A leucine jutted from a helix of serine 3-dehydrogenase, right beside an aspartate and an arginine, offering a greasy handhold among charged neighbors. This was the surface faced by the nanobody in this design run, in which a script applied mutations step by step, always to the current lead. All the structures and outcomes here came from computation, and none was measured in a lab.

Target sequence: MSTVISSTPLTGRIAVVTGASSGIGEATAFRLATLGATVVAAARRADKLDALAARITAGGGTALALPLDVTDRLAVNAAAEHIAEQFGPVDLVFNNAGVQLVSPIEDVKFDDWQQQIDLNITGVMNVIGAFVPQLIDSAARGKPADLITTSSIAATRVLEKFSVYSGTKAYVSQLTRLLRVELGRKMVRVSTVEPGMVDTELPDHVTDPDASRLMADLINDIDVLTAADVAETVAYIAAVPRHVNLTEITILPTQQAI

Starting nanobody: QVQLQESGGGLVQAGGSLRLSCTTSGFTFKFSIDSWFRQAPGEEREFVGAITGSGRDTDYADSVKGRFTISRDNAKNTFYLQMNSLKTEDTAVYYCAKRAGFIRRPDGEDLYYWGQGTQVTVSS

Predicted structure:
Amino acid sequence: MSTVISSTPLTGRIAVVTGASSGIGEATAFRLATLGATVVAAARRADKLDALAARITAGGGTALALPLDVTDRLAVNAAAEHIAEQFGPVDLVFNNAGVQLVSPIEDVKFDDWQQQIDLNITGVMNVIGAFVPQLIDSAARGKPADLITTSSIAATRVLEKFSVYSGTKAYVSQLTRLLRVELGRKMVRVSTVEPGMVDTELPDHVTDPDASRLMADLINDIDVLTAADVAETVAYIAAVPRHVNLTEITILPTQQAI
Amino acid sequence: QVQLQESGGGLVQAGGSLRLSCTTSGFTFKFSIDSWFRQAPGEEREFVGAITGSGRDTDYADSVKGRFTISRDNAKNTFYLQMNSLKTEDTAVYYCAKRAGFIRRPDGEDLYYWGQGTQVTVSS
Repeated sequence: MSTVISSTPLTGRIAVVTGASSGIGEATAFRLATLGATVVAAARRADKLDALAARITAGGGTALALPLDVTDRLAVNAAAEHIAEQFGPVDLVFNNAGVQLVSPIEDVKFDDWQQQIDLNITGVMNVIGAFVPQLIDSAARGKPADLITTSSIAATRVLEKFSVYSGTKAYVSQLTRLLRVELGRKMVRVSTVEPGMVDTELPDHVTDPDASRLMADLINDIDVLTAADVAETVAYIAAVPRHVNLTEITILPTQQAI
Repeated sequence: QVQLQESGGGLVQAGGSLRLSCTTSGFTFKFSIDSWFRQAPGEEREFVGAITGSGRDTDYADSVKGRFTISRDNAKNTFYLQMNSLKTEDTAVYYCAKRAGFIRRPDGEDLYYWGQGTQVTVSS
């Protein structure tokens, strides 16, 4: 049996990346394609996805730009059927779409609260429901099969003004632990990636001016993670031998104590 | 050109049943989402229910769950709304609509194609 290390260890993988138009999702879609996966890049903004797909194709990779709102369950199910028909069963899902909208609780920003619940919980569940049957099918065919979900250190750390966001990430982290019991028996690997501070667009979407300034100040004080740093971790989770499941991976800037 | 045509509307007594049909032409995407909406006089158009092009997944407004059922016959390019246990508040013009199931415009709006509507009147 050969143990040759390949520069394209994900050749033959069929990956779906949600939240792929920016940040961690964009970097991960690009990295997985560089390593040989066929990548379906899903997000709402079609222009960003088209640019990403063009970069991937220019580098010799294979990508499909798929404009998709993960909070729309019927659309997610229709997309999953289309992907399976075009490429065969998906074997790698990076369930990454999310939003961070922090504010003091007394500001009573109901729309921000609902948006985080809708995207970070309901959207995550819609993707799971649509793709878990394909992951099981891929595993039954002897392929590696992965459900990898972006959580956050906020799932377990107390961060002032992050209450709703932290609750949505705690949901994701605990759900993943339980899904691992169910799906691991069917050779589907289940993982979370729990980043600390990452230099992405998330701080730019924060509506509270004090929270936005605090986050900007922290970014200037330490060497925060890049989206590419997180993408490398996701790629590694996917590339390890089929029987190895890296279940919960916390990744922090070295300078970030908590 | 995509065209949708409803049929099967009419007058029915409360507690009765009707079946609406929507026949489509010029658009045969396997992965569409086919929907029913309704509009009572003076009200906004409201979602009633939807079905994926494969027929494997459905969704319904809370007000009609358990009473209404959407189905489809792809060989006839037709989808249906079976309405049971009708109430006077179900009185409305019913519209069928079709959109691509996973393609959205850059501004986030779905691209719906609409029928012209059919009247359903539920008498007490």

Residues are numbered sequentially along each chain, not by an antibody scheme. That leucine was the target's Leu74, and at the start the binder's Ile33, Thr52 and Asp59 gathered around it. Of the binder's three loops, CDR1 also reached the target's Glu81, His82 and Glu85, CDR2 ran along Arg73, Asn77 and Glu81, and CDR3 covered Asp72 and a patch around Ala78.

## Step 1: Positions 59, 99 and 102

The binder's first mutations were Asp59 to Tyr, Arg99 to Ile and Phe102 to His. Asp59 had formed a salt bridge with the target's Arg73 while touching Leu74, Arg99 had paired with Asp72, and Phe102 had rested on Leu66, Ala78, Ala79 and His82.

The variant was dropped, as it was predicted to bind far worse. It could not be placed reliably on the target. Giving up charge pairs while making a hydrophobic ring more polar was plausibly too much, though no single mutation could be blamed.

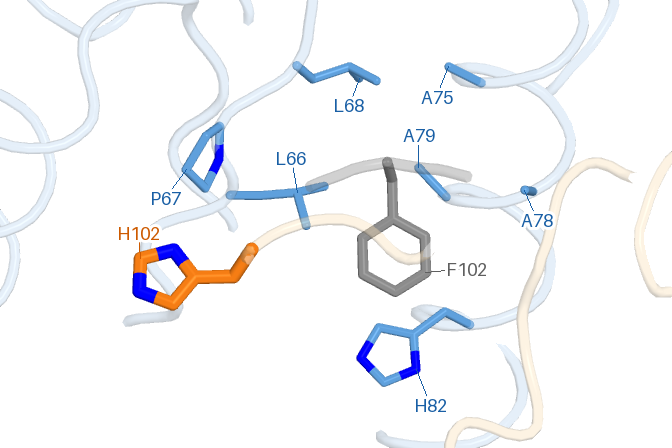
Phe102 to His, overlaid on the earlier pose, with the old side chain in gray, the new one in orange, and target residues including Leu66, Ala78 and His82 in blue. Only one of the repeated predictions is pictured each time, with dashes for its possible hydrogen bonds; the text goes by what most predictions agree on, which may be fewer bonds.

## Step 2: Positions 50, 58 and 102

Next came Ala50 to Met, Thr58 to Phe and Phe102 to Gln. Ala50 had grazed the target's Leu74, Thr58 had made a backbone hydrogen bond with Arg73, and Phe102 had covered the Ala78 patch.

This trio sharply impaired predicted binding, so the starting design stayed. No trustworthy pose emerged. Extra bulk in CDR2 and the loss of the CDR3 ring were both possible causes.

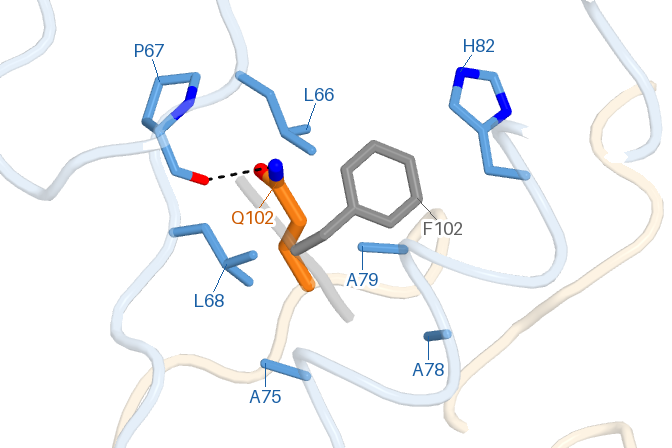
Phe102 to Gln beside the target's Leu66, Ala78, Ala79 and His82.

## Step 3: Along CDR3

This step combined Gly101 to Ala, Arg104 to Leu and Leu111 to Ile. Gly101 had brushed the target's Ala75, Arg104 had formed a salt bridge with Asp72, and Leu111 had no lasting contact.

The result was predicted to be a better binder and became the current lead. Ala101 settled against Ala75, Leu104 lay on the target's Arg44, Pro67 and Leu68, and Ile111 stayed uninvolved. Elsewhere, the binder's Gly108 gained a backbone hydrogen bond to Arg44, while its Asp57 lost a salt bridge with Arg73 and ended up near Glu81. New hydrophobic packing may have outweighed the lost charge pairs, but the credit belonged to the set.

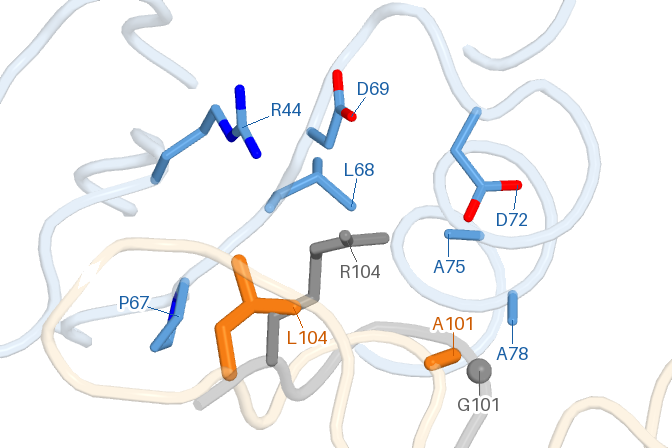
Arg104 to Leu and Gly101 to Ala, with the target's Arg44, Pro67, Leu68, Asp72 and Ala75.

## Step 4: Across all three loops

The mutations were Phe31 to Met, Thr52 to Phe and Ala101 to Ile. Phe31 had leaned on the target's Glu81 and His82, Thr52 on Leu74, and Ala101 on Ala75.

The computed verdict on binding was strongly unfavorable, and all three were discarded. With no dependable model of the complex, there were no new contacts to explain why.

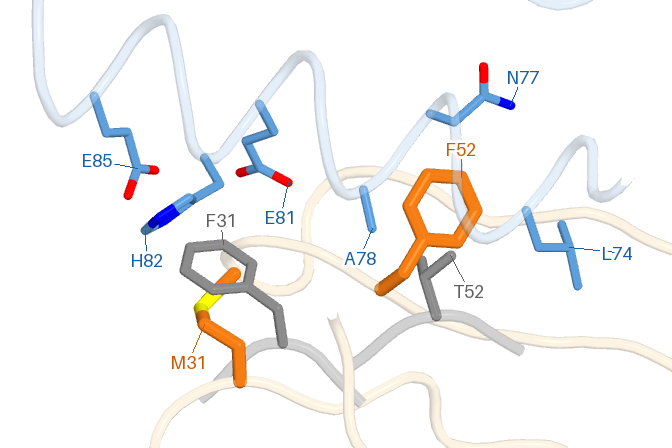
Thr52 to Phe and Phe31 to Met, with the target's Leu74, Glu81 and His82.

## Step 5: Position 57

Asp57 to Ser came alone. The aspartate had touched and hydrogen-bonded to the target's Asn77, with its negative charge close to that of Glu81.

The Ser57 variant was a keeper, predicted to bind better. Serine preserved both interactions with Asn77, so the likely benefit was relief from charge repulsion. CDR3 adjusted too: Phe102 reached the target's Leu68, and Ile103 formed a backbone hydrogen bond with Pro67.

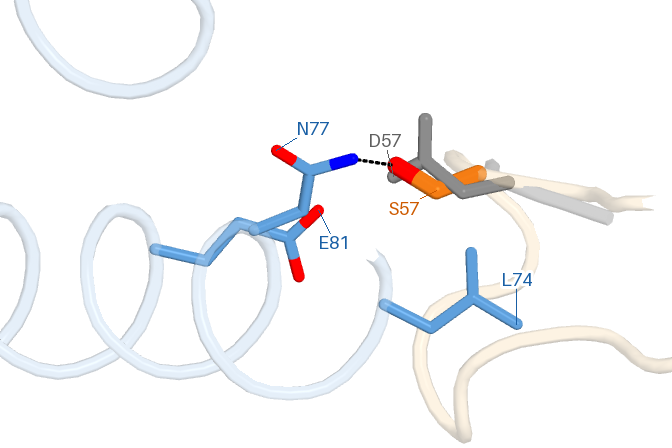
Asp57 to Ser near the target's Leu74, Asn77 and Glu81.

## Step 6: Positions 51, 59 and 103

Ile51 to Val arrived with Asp59 to Val and Ile103 to Thr. Ile51 had only skimmed the target's Leu74, Asp59 had engaged Arg73 and Leu74, and Ile103 had lain against Arg44, Pro67, Leu68 and Asp69.

The combination was set aside because it greatly weakened modelled binding. Val51 and Val59 stayed by Leu74, but the Arg73 salt bridge vanished, as did the backbone hydrogen bonds from the binder's Thr58 and Gly108. Thr103 lost its hold on the target. Losses in either loop could have accounted for the decline.

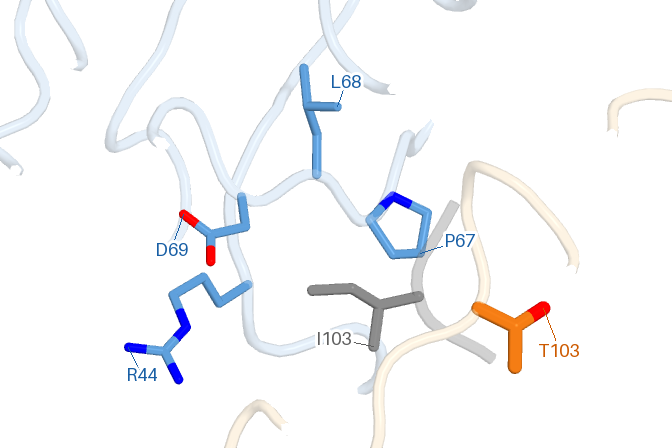
Ile103 to Thr with the target's Arg44, Pro67, Leu68 and Asp69.

## Step 7: Position 110

Asp110 to Pro changed a CDR3 residue that had sat close to the target's Asp72.

With this mutation, the binder was expected to outperform the current lead, and it took over. Proline made no persistent contact, which suggested that removing a negative charge near Asp72 was what helped, although it may also have stiffened the loop. The binder's Leu104 gained packing against Arg44 and Pro67 as Ile103 let go of them.

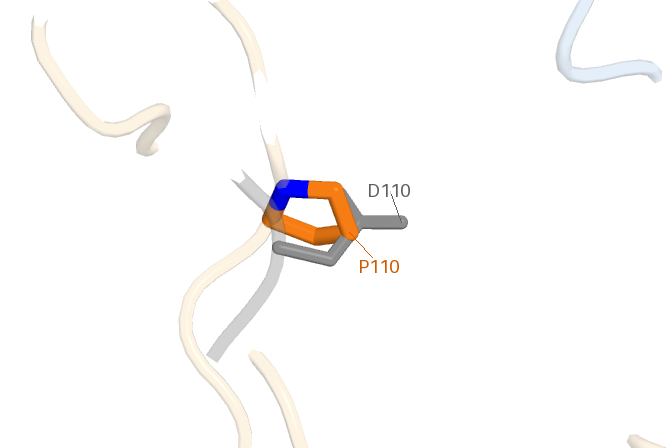
Asp110 to Pro, with no target residue near enough to be drawn.

## Step 8: Position 102

Phe102 to Gln returned, now by itself. The ring had been nestled among the target's Leu66, Leu68, Ala78, Ala79 and His82.

The verdict on predicted binding was unfavorable, and phenylalanine stayed. Glutamine made only glancing contact with Leu66 and Pro67, the pose shifted, and the binder's Leu104 came away from Arg44 and Pro67. A flexible, polar amide was probably a poor substitute for a flat ring on this largely nonpolar patch.

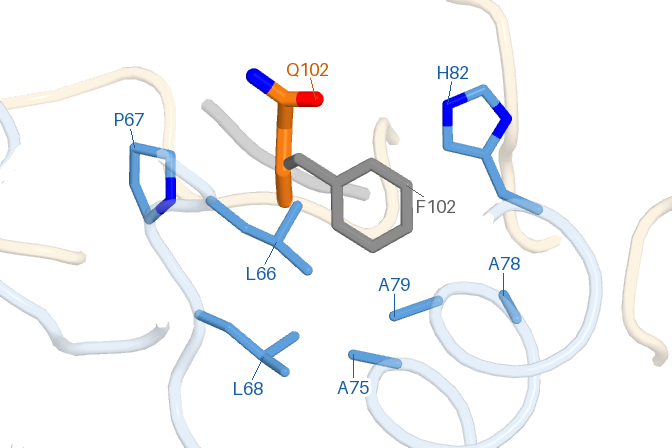
Phe102 to Gln among the target's Leu66, Leu68, Ala78, Ala79 and His82.

## Step 9: Position 52

Thr52 to Phe also got a solo test. The threonine had sat against the target's Leu74.

This variant was dropped, with much poorer predicted binding. The ring reached Leu74, Asn77 and Ala78, but the binder's Ser57 lost both its hydrogen bond and its packing with Asn77. The larger side chain seemed to win its contacts by displacing a well-placed neighbor.

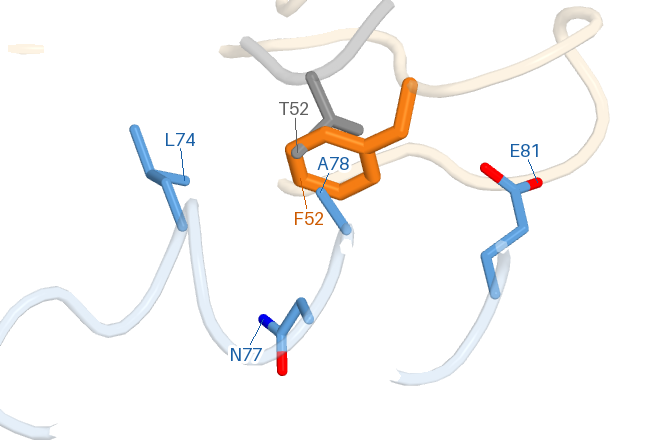
Thr52 to Phe with the target's Leu74, Asn77, Ala78 and Glu81.

## Step 10: Along CDR2

This step made Arg56 to Lys, Ser57 to Leu and Asp59 to Tyr. Arg56 had rested on the target's Glu81, Ser57 had hydrogen-bonded to Asn77, and Asp59 had paired with Arg73 beside Leu74.

Together they severely impaired computed binding and were not kept. Lys56 added a salt bridge to Glu85, and Leu57 and Tyr59 still touched Asn77 and Leu74, respectively. However, the Asn77 hydrogen bond was gone, along with Arg73's links to binder positions 58 and 59. One new charge pair apparently could not replace that polar network.

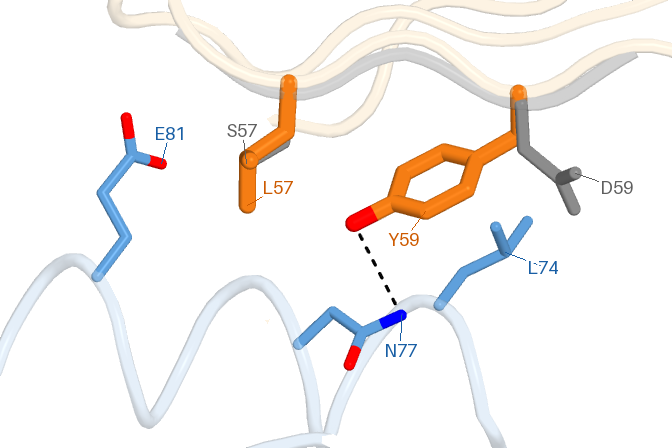
Asp59 to Tyr and Ser57 to Leu, with the old binder overlaid on the new pose, near the target's Leu74, Asn77 and Glu81.

## Step 11: Position 101

Ala101 to Tyr enlarged a residue that by now only brushed the target's Pro67, Ala75 and Ala78.

The variant was predicted to bind on par with the current lead, which stayed in place. Tyr101 spread over Leu66, Leu68, Ala75, Ala78 and Ala79 and hydrogen-bonded to His82. Meanwhile, the binder's Phe102 lost Leu66, Leu68 and Ala78. One ring appeared to have taken over the other's job.

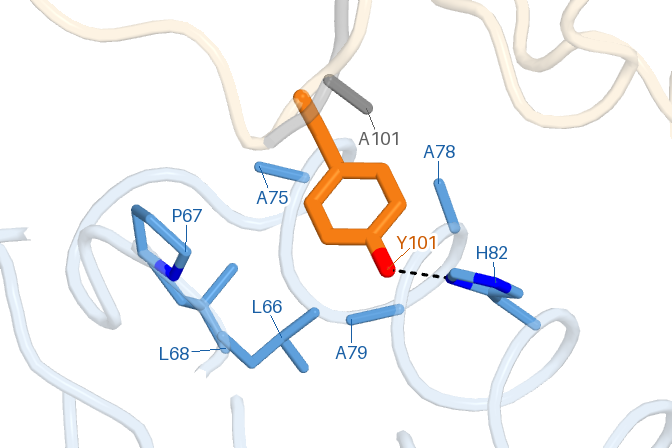
Ala101 to Tyr with the target's Leu66, Leu68, Ala75, Ala78 and His82.

## Step 12: Positions 29, 31 and 53

The mutations were Phe29 to Tyr, Phe31 to Tyr and Gly53 to Ser. Of the old residues, only Phe31 had a consistent partner, the target's His82.

Here the predicted effect on binding was favorable, and all three were carried forward. Tyr31 stayed on His82 and added a hydrogen bond to Glu85, while Tyr29 and Ser53 made no lasting contact. The hydroxyl of Tyr31 was the most visible explanation, but it was never tested alone.

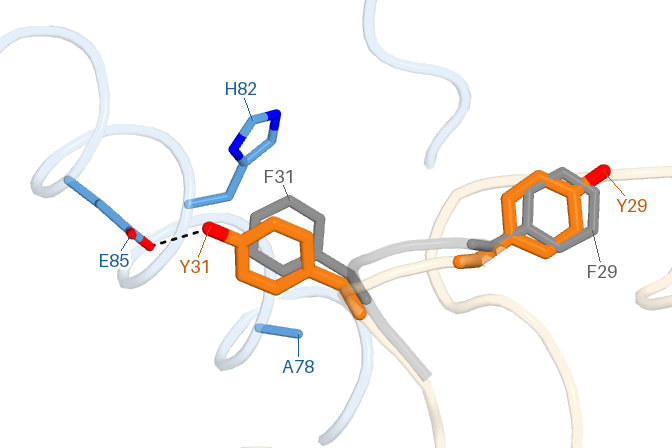
Phe31 to Tyr and Phe29 to Tyr, with the target's Ala78, His82 and Glu85.

## Step 13: Positions 31, 33 and 57

Tyr31 to Trp came with Ile33 to Ser and Ser57 to Asp. Tyr31 had engaged the target's His82 and Glu85, Ile33 had touched Leu74, and Ser57 had bonded to Asn77.

The variant was discarded, as it was expected to bind far worse. Trp31 lay across Glu81, His82 and Glu85, hydrogen-bonding to His82 instead of Glu85. Ser33 no longer held Leu74, and Asp57 kept Asn77 but put a negative charge back beside Glu81. That repulsion probably contributed, given step 5, and the lost packing may have too.

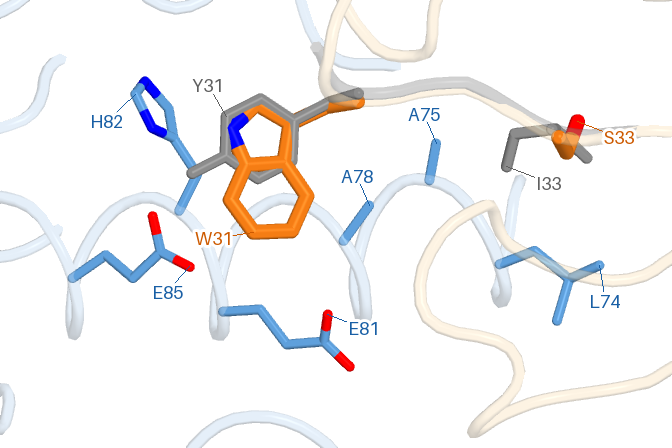
Tyr31 to Trp and Ile33 to Ser, with the target's Leu74, Glu81, His82 and Glu85.

## Step 14: Position 33

Ile33 to Phe put a ring where a branched side chain had met the target's Leu74.

The mutation greatly reduced predicted binding, so isoleucine stayed. Phe33 touched Leu74 and Ala75, while the binder's Phe102 lost Leu68. Crowding was possible, but these modest changes did not explain so large a drop.

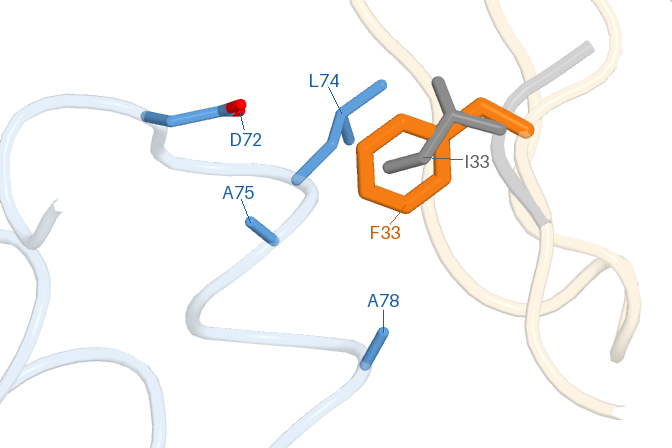
Ile33 to Phe with the target's Asp72, Leu74, Ala75 and Ala78.

## The resulting design

The best design came from step 12 and included the mutations of steps 3, 5 and 7. It had a confidently modelled interface and was predicted to bind far better than the start.

Final nanobody: QVQLQESGGGLVQAGGSLRLSCTTSGFTYKYSIDSWFRQAPGEEREFVGAITSSGRSTDYADSVKGRFTISRDNAKNTFYLQMNSLKTEDTAVYYCAKRAAFILRPDGEPIYYWGQGTQVTVSS

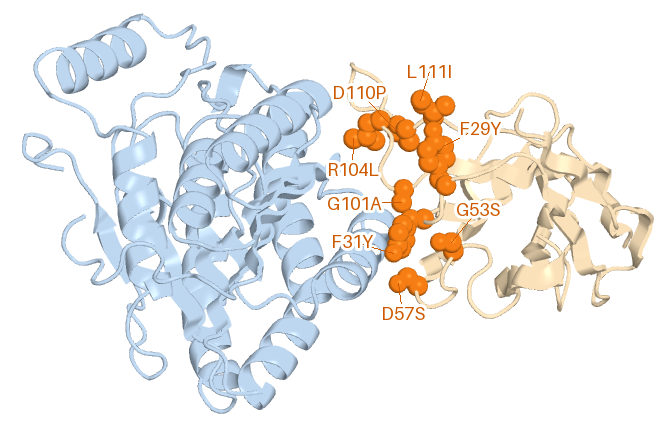
The final complex, with the target in pale blue, the binder in pale orange, and side chains that differ from the start as orange spheres.

The predictions favored an aromatic ring at binder position 102, lying on the target's Leu66, Leu68, Ala78, Ala79 and His82. Glutamine there did worse, and a second ring at 101 added nothing. Around the target's Leu74, they preferred Ile33 and Thr52 to bulky phenylalanines. A hydrophobic Leu104 against the target's loops and a hydrogen-bonding Tyr31 toward Glu85 both belonged to improved designs, though neither was isolated.

On the polar side, the favored binder paired its Asp59 with Arg73 and its Arg99 with Asp72, kept Thr58's backbone hydrogen bond to Arg73, and offered Asn77 a small, neutral Ser57. Its Lys30 and Glu109 added salt bridges to Glu85 and Arg44. The predictions argued against acids at binder positions 57 and 110, which faced the target's Glu81 and Asp72, and against extra bulk that came at the expense of CDR2's hydrogen bonds.